Antibody design against small ribosomal subunit protein uS17c from Oomycota

Target (residues cited without a prefix): MKPFFGKIVSNKMQKSVLVEVARIVKDPKYGKYYKKTKKFMAHDEENVCNIGDFVRLSPTRPLSKRKRWNVEEITRKAEV

Starting Fv (heavy chain H: and light chain L:, each numbered sequentially): VH: EVKLEESGGGLVQPGGSMKLSCAASGFKFRYTRMDWVRQSPEKGLEWVAEIDLEKNNYATNYAESVKGRFTISRDDSRSVVYLQMNNLKPEDTGIYYCTGGRFFYWGQGTTLTVSS VL: DIVLTQSPASLAVSLGQRATISCRASESLENEIQTYLNWFQQKAGQPPKFLIYAAATLNSGVPARFSGSGSGTDFSLIIHPVEEDDTAVYFCQQSYSRSTTFGGGTKLEIK

Co-folded model of the target and the binder:
């Protein structure tokens, strides 16, 4: 499974973060491109991620009903 | 503020060796993958090597052109990345950039010249 | 290795006009989750600066006059309106494969 990148938007729960992932989608009717986002719940074992950090996610075995991803690395820290 | 500062470049004869260092500060180095990228007029930007986090056993990967000759390593306690370069060739000449966070952070580069 | 072919090699554009830089990949750079095509700007005497990830998502601090488009194997960087500060070489880069590669670059000049 190929890893992917997104931005931390919530870190309220212990060892868990919500990550917003953007992708480009082509409108099949008009052929224009637009951005679509989706949120993924990911495991942050050391509680190291802050809101606004950019991270790389990788798949893992299910850790809970919704948590099937790990935070593999922090690619860019939050600016503020 | 994030800083990456390369050092160790210079002039070396073909077949020689050189070790580059990259001092990092201002970010969570232990949780950040690090790479070396080089640049020359002939080849443009060329990725050289990557080194992963401790939690991934410091796994490395190399461009085919340097495999077996170059070794990337890191010291998390000192926040430093290294590039050991052996059996250097004129084709290895270029500016070597230390980069982190999947190419989000860049140093200013250090120049390596391999020439007789 | 995935080959990225940029065109044109150089480009001269008047202030306020549109610049379009193309990048073609030797294989698809996308899956159902994300597109793994990025854009970098390099000004003379400086390291590259990361402008756009995931084909069209601007990094923080990048002016809105920069935009990216495309999918599959064909991508574009668009600068509109072009300003003096945009004089640089622009590179596409793929992170789809483990062995990342860069395009050959496109030099943008303001005439």

All structures and binding outcomes here are computational predictions, and none has been measured.

What does H:G101F/H:R102L do in CDR-H3?

Result: The mutant is expected to be a weaker binder, and the starting design remains the current lead. Originally, H:Gly101 grazes Thr75, while H:Arg102 lies against Phe5, Arg56 and Thr75 and forms a salt bridge with Glu73. Leucine cannot keep that bridge, and phenylalanine may crowd the glycine's site, but the mutant cannot be placed reliably.

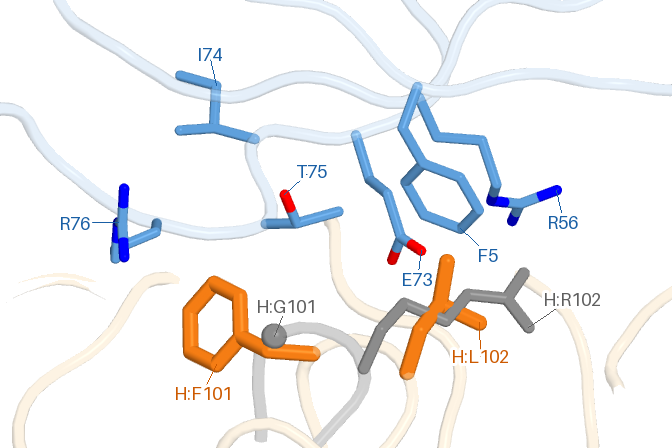
H:G101F/H:R102L near target Phe5, Arg56, Glu73 and Thr75, with old side chains gray, new ones orange and target residues blue. The close-ups each come from a single predicted structure, whose polar contacts are dashed; the text follows the consensus of the predictions, so the two can differ.

How does H:R33L/H:N56Y/L:I33L, in CDR-H1, CDR-H2 and CDR-L1, fare?

Result: Predicted affinity is essentially unchanged, and the replacements are dropped. H:Leu33 and H:Tyr56 preserve hydrogen bonds to Glu73 and Glu72, respectively, and add packing there. L:Leu33 extends from Phe4 to Met1 and Trp69. Losses may offset these gains: H:Leu53 leaves Glu73, and H:Lys55 releases the Glu72 backbone.

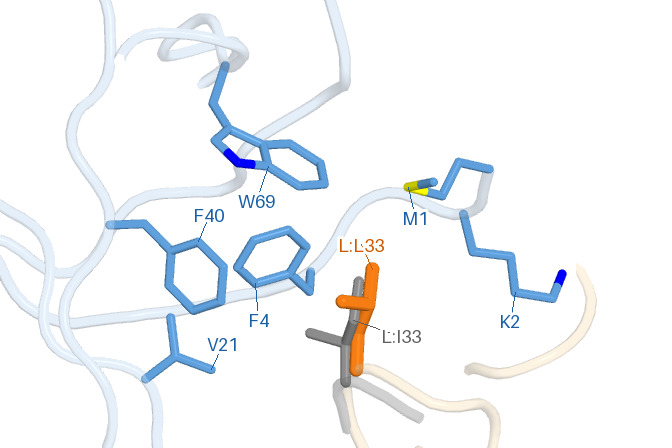
L:I33L near target Met1, Phe4 and Trp69.

What about L:I33Y/L:T57N, in CDR-L1 and CDR-L2?

Result: The pair is predicted to improve binding and becomes the current lead. L:Tyr33 meets Phe4 as isoleucine did, perhaps benefiting from aromatic contact, and neighboring L:Gln34 gains packing with Phe5 and Val21. L:Asn57, like threonine, only skims Ala22 and Lys35. Neither replacement can be credited alone.

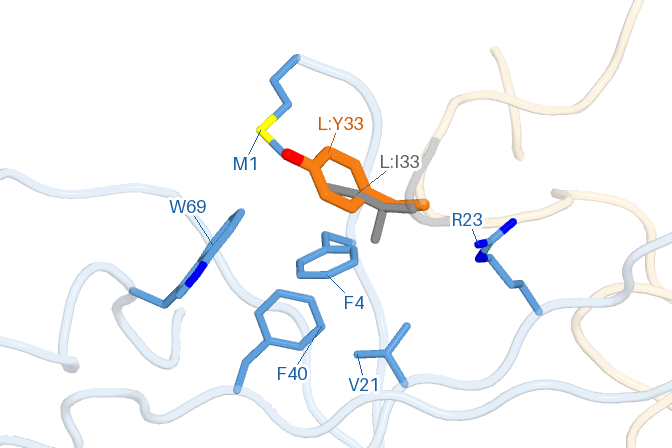
L:I33Y near target Phe4, Val21 and Phe40.

What follows from H:Y31V/H:Y105W, in CDR-H1 and CDR-H3?

Result: Predicted affinity falls sharply, so the current lead stands. There, H:Tyr31 nestles against Glu46, Val48 and Ile74, hydrogen-bonding to Glu46 and, backbone to backbone, to Ile74. H:Tyr105 rests against Arg76 and bonds to the Lys77 backbone. Both hydroxyls disappear in the mutant, a possible cause, though no dependable complex emerges to inspect.

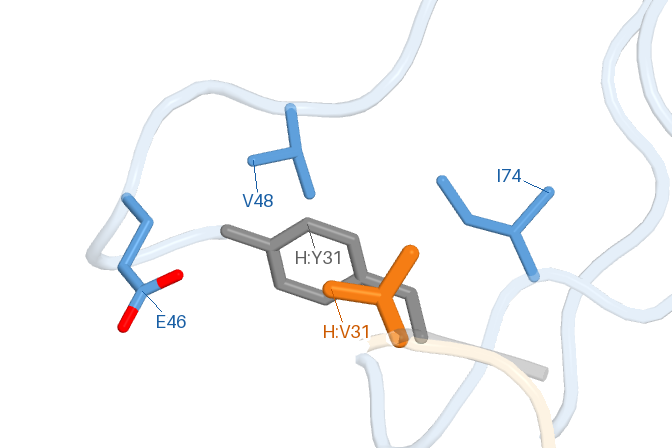
H:Y31V near target Glu46, Val48 and Ile74.

How does H:T32Y/L:S97D, in CDR-H1 and CDR-L3, compare?

Result: This mutant is expected to be a stronger binder and takes over as the current lead. H:Thr32 bonded to the Ile74 backbone; the longer tyrosine covers Ile74 and Thr75 and bonds to the Lys77 backbone, plausibly anchoring more of this strand. H:Lys28 also gains packing with Val48. L:Asp97 offers a complementary charge to Lys2, although, like serine, it makes only glancing contact here.

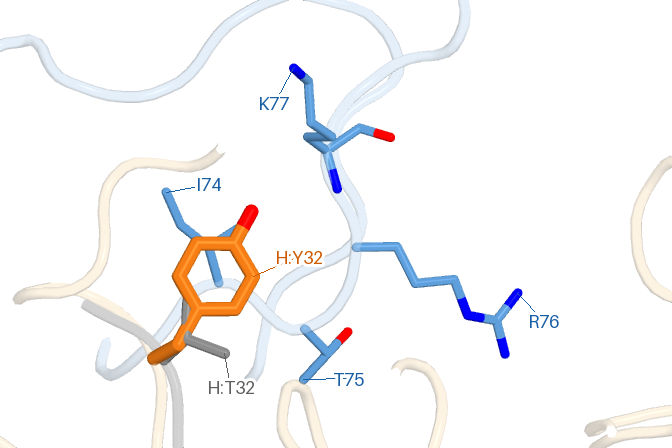
H:T32Y near target Ile74, Thr75 and Lys77.

What happens with H:G101R/H:F104L in CDR-H3?

Result: The pair is predicted to impair binding severely and is discarded. In the current lead, H:Gly101 skims Ile74 and Thr75, and the H:Phe104 ring lies against Arg76. Added bulk and positive charge near Arg76, or the missing ring, could be responsible; the mutant's position is too uncertain to tell.

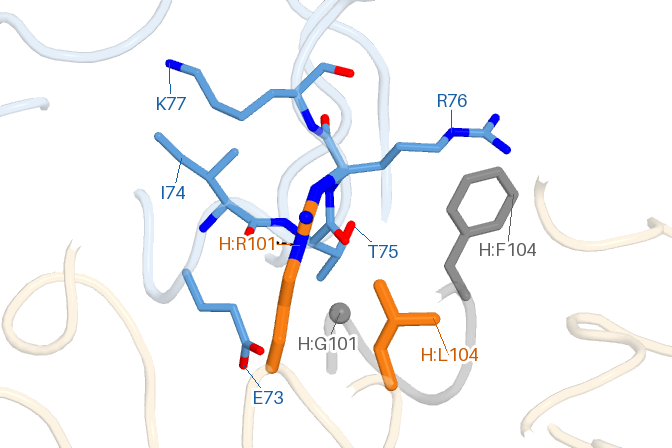
H:G101R/H:F104L near target Ile74, Thr75 and Arg76.

What does H:G26N/H:G101A, in CDR-H1 and CDR-H3, change?

Result: Predicted affinity drops steeply, and both glycines stay. H:Asn26 loses glycine's backbone hydrogen bond to Lys77, while H:Ala101 only brushes Thr75. H:Val2 also leaves Lys77, and H:Lys28 leaves Val48. Glycine permits backbone shapes that other residues resist, so either replacement may distort its loop.

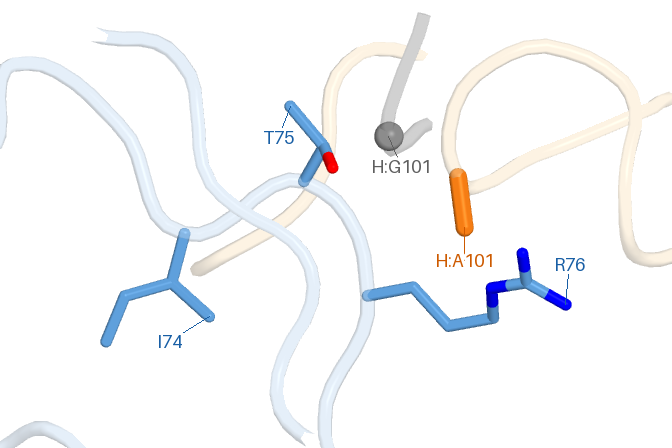
H:G101A near target Ile74, Thr75 and Arg76.

How does H:F27K/H:Y105Q/L:S60D, in CDR-H1, CDR-H3 and CDR-L2, perform?

Result: A much weaker binder is expected, and the current lead is kept. In that lead, H:Phe27 grazes Lys77, H:Tyr105 engages Arg76 and Lys77, and L:Ser60 hydrogen-bonds to Glu79. The mutant removes both rings and could set like charges against Lys77 and Glu79. Without a credible modelled complex, these explanations remain tentative.

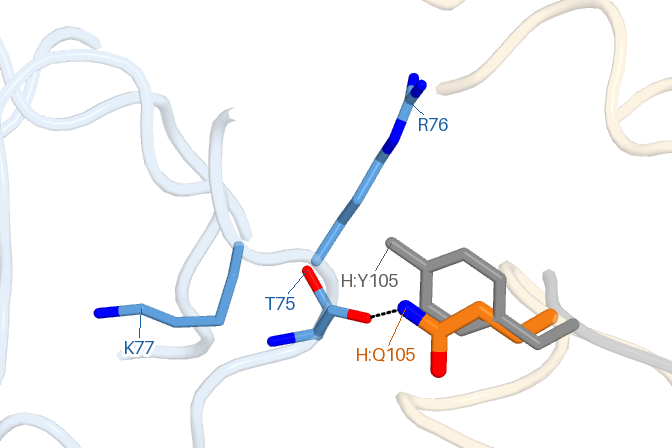
H:Y105Q near target Thr75, Arg76 and Lys77.

What comes of H:K28L/H:R33Y/H:G101I, in CDR-H1 and CDR-H3?

Result: These replacements are predicted to diminish binding greatly and are not retained. Leucine cannot reproduce the H:Lys28 side chain's bond to the Val48 backbone. H:Arg33 has little contact with Glu73 to lose, while isoleucine may crowd the H:Gly101 site beside Ile74 and Thr75. The mutant has no trustworthy placement to check this against.

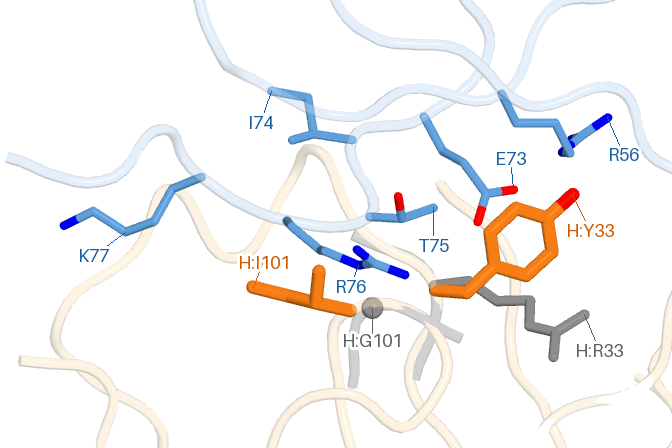
H:G101I/H:R33Y laid onto the earlier design's pose, near target Glu73, Ile74 and Thr75.

What is the effect of H:R102W/L:Y53D/L:Y96W, in CDR-H3, the light framework and CDR-L3?

Result: The trio is predicted to boost binding and becomes the current lead. H:Trp102 spreads across Pro3, Phe5, Arg56, Glu73 and Thr75. It trades arginine's Glu73 salt bridge for a hydrogen bond and removes a positive charge beside Arg56. Leucine, which failed to help in an earlier mutant, has neither that breadth nor a side-chain donor. L:Asp53 exchanges tyrosine's packing with Phe54 and Arg76 for a salt bridge to Arg76. L:Trp96 stays against Lys2 but loses a backbone hydrogen bond. The individual contributions cannot be separated.

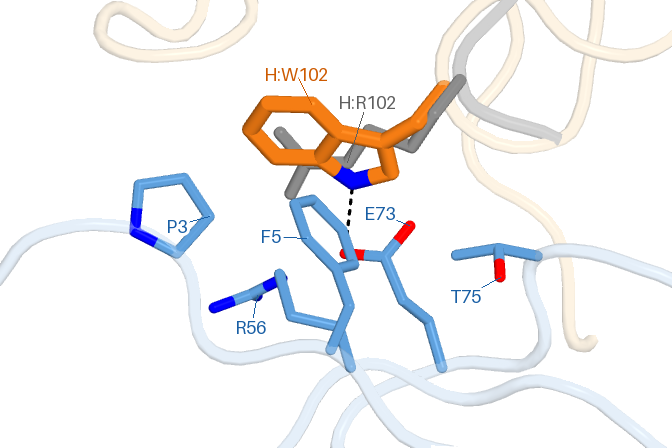
H:R102W near target Pro3, Phe5, Arg56, Glu73 and Thr75.

What does H:G26D/L:Y36W do in CDR-H1 and CDR-L1?

Result: Predicted affinity falls far below that of the current lead, which stays. L:Trp36 keeps tyrosine's contacts with Pro3 and Phe5 and adds Lys2 and Phe4. However, H:Asp26 loses the Lys77 bond, H:Lys28 leaves Val48, and H:Tyr31 loses its backbone bond to Ile74. The resemblance to the H:G26N mutant suggests that this glycine helps position CDR-H1.

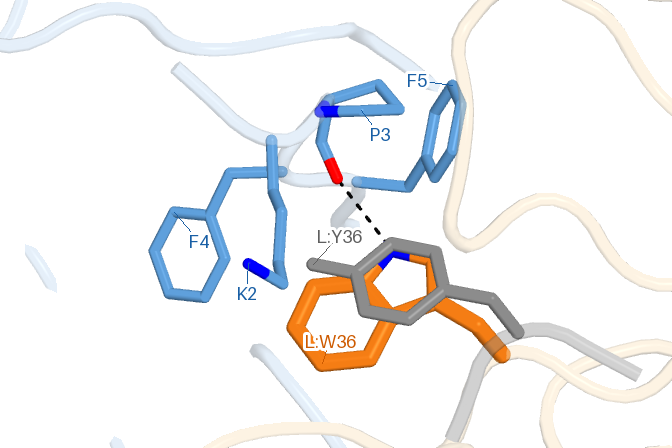
L:Y36W near target Lys2, Pro3, Phe4 and Phe5.

How does H:Y105F/L:S60G, in CDR-H3 and CDR-L2, fare?

Result: This is expected to be a far weaker binder and is set aside. H:Phe105 loses tyrosine's hold on Arg76 and the Lys77 backbone, merely grazing Thr75. L:Gly60 gives up serine's bond to Glu79. H:Gly26 and H:Lys28 also disengage, suggesting that one or both of the missing hydroxyls steady the wider interface.

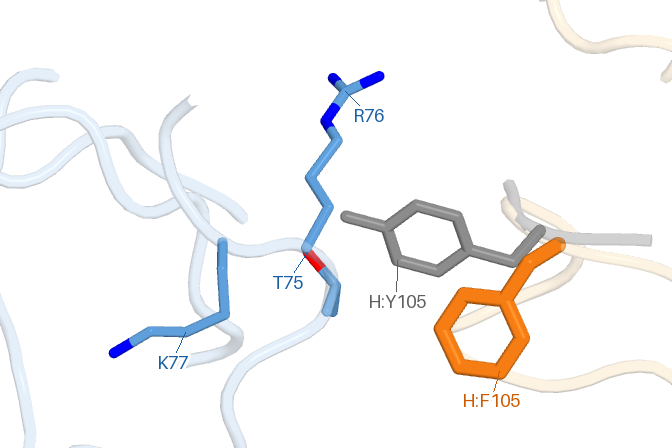
H:Y105F near target Thr75, Arg76 and Lys77.

What about H:R33K/L:E32Y/L:R98T, in CDR-H1, CDR-L1 and CDR-L3?

Result: The combination is predicted to impair binding, leaving the current lead unchanged. H:Lys33 gains a backbone hydrogen bond to Glu73, which arginine only skimmed. L:Tyr32, like glutamate, scarcely reaches Arg23, and L:Thr98 removes a positive charge near Arg56. These contacts do not explain the decline.

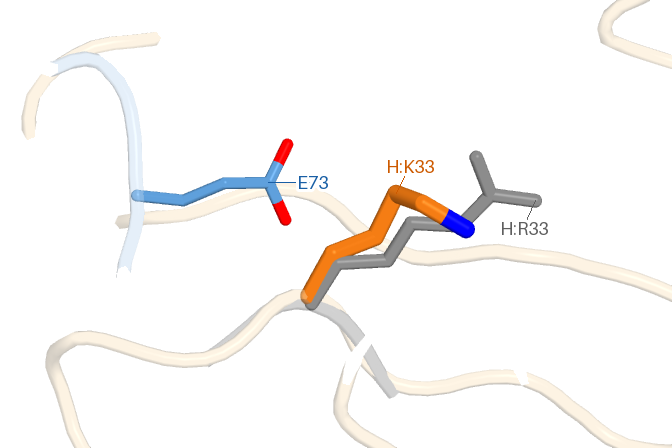
H:R33K near target Glu73.

What follows from H:Y105H/L:E32S/L:Y36L, in CDR-H3 and CDR-L1?

Result: Predicted affinity is greatly reduced, and the mutant is dropped. H:His105 loses Arg76 and Lys77, only brushing Thr75, and again H:Gly26 and H:Lys28 let go. L:Leu36 keeps Phe5 but loses tyrosine's packing and hydrogen bond with Pro3. A new backbone bond from L:Ser32 to Arg23 apparently cannot compensate.

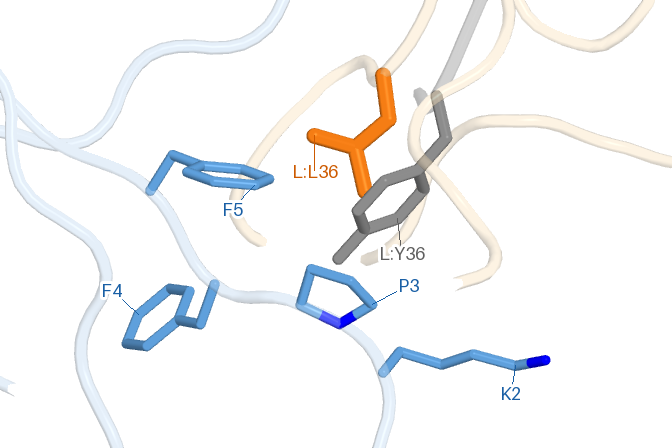
L:Y36L near target Pro3, Phe4 and Phe5.

How does H:Y32N/H:Y105R/L:A56V, in CDR-H1, CDR-H3 and CDR-L2, compare?

Result: The mutant is predicted to diminish binding, so the current lead holds. H:Asn32 and H:Arg105 bond to the backbones of Ile74 and Thr75, respectively, but give up the tyrosines' packing and bonds to Lys77. H:Gly26 and H:Lys28 detach too. L:Val56 keeps alanine's Ile24 contact and adds Lys35, probably too little to offset those losses.

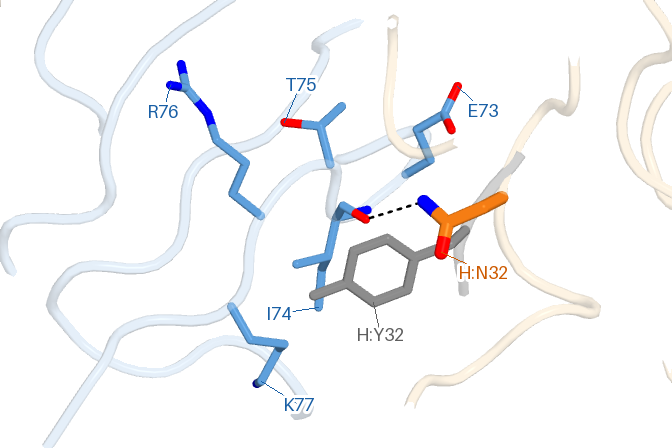
H:Y32N near target Ile74, Thr75 and Lys77.

Which design is best overall?

The best carries H:T32Y/H:R102W/L:I33Y/L:Y53D/L:T57N/L:Y96W/L:S97D. It has a confidently modelled interface and is expected to be a much stronger binder than the starting design.

Final sequence: VH: EVKLEESGGGLVQPGGSMKLSCAASGFKFRYYRMDWVRQSPEKGLEWVAEIDLEKNNYATNYAESVKGRFTISRDDSRSVVYLQMNNLKPEDTGIYYCTGGWFFYWGQGTTLTVSS VL: DIVLTQSPASLAVSLGQRATISCRASESLENEYQTYLNWFQQKAGQPPKFLIDAAANLNSGVPARFSGSGSGTDFSLIIHPVEEDDTAVYFCQQSWDRSTTFGGGTKLEIK

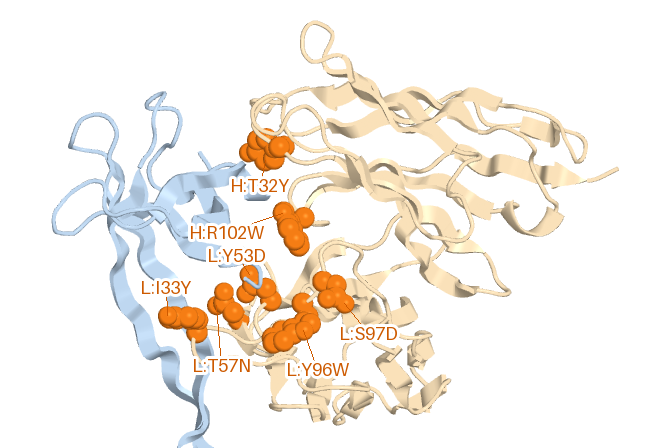
The whole final complex, with the target pale blue, the binder pale orange and side chains differing from the start as orange spheres.

What does this target want from a binder?

The predictions favor aromatic side chains that also hydrogen-bond along the target's Glu73 to Lys77 stretch: H:Tyr31 at Ile74 and nearby Glu46, H:Tyr32 and H:Tyr105 at the Lys77 backbone, and H:Trp102 between Glu73 and Phe5. H:Phe104 lies against Arg76, with H:Lys28 at Val48 and L:Ser60 at Glu79 supplying further hydrogen bonds.

At the target's N-terminus, the favored design places L:Tyr33 against Phe4, L:Tyr36 against Pro3 and Phe5, and L:Trp96 against Lys2. Acidic residues complement basic ones: L:Asp53 pairs with Arg76 and, in the final model, L:Asp97 with Lys2.

The predictions argue against replacing H:Gly26, H:Gly101 or H:Tyr105, even conservatively, and against counting on extra contacts that come at the expense of those at Val48 and Lys77. Every mutant combines replacements, so these preferences for individual positions remain inferences.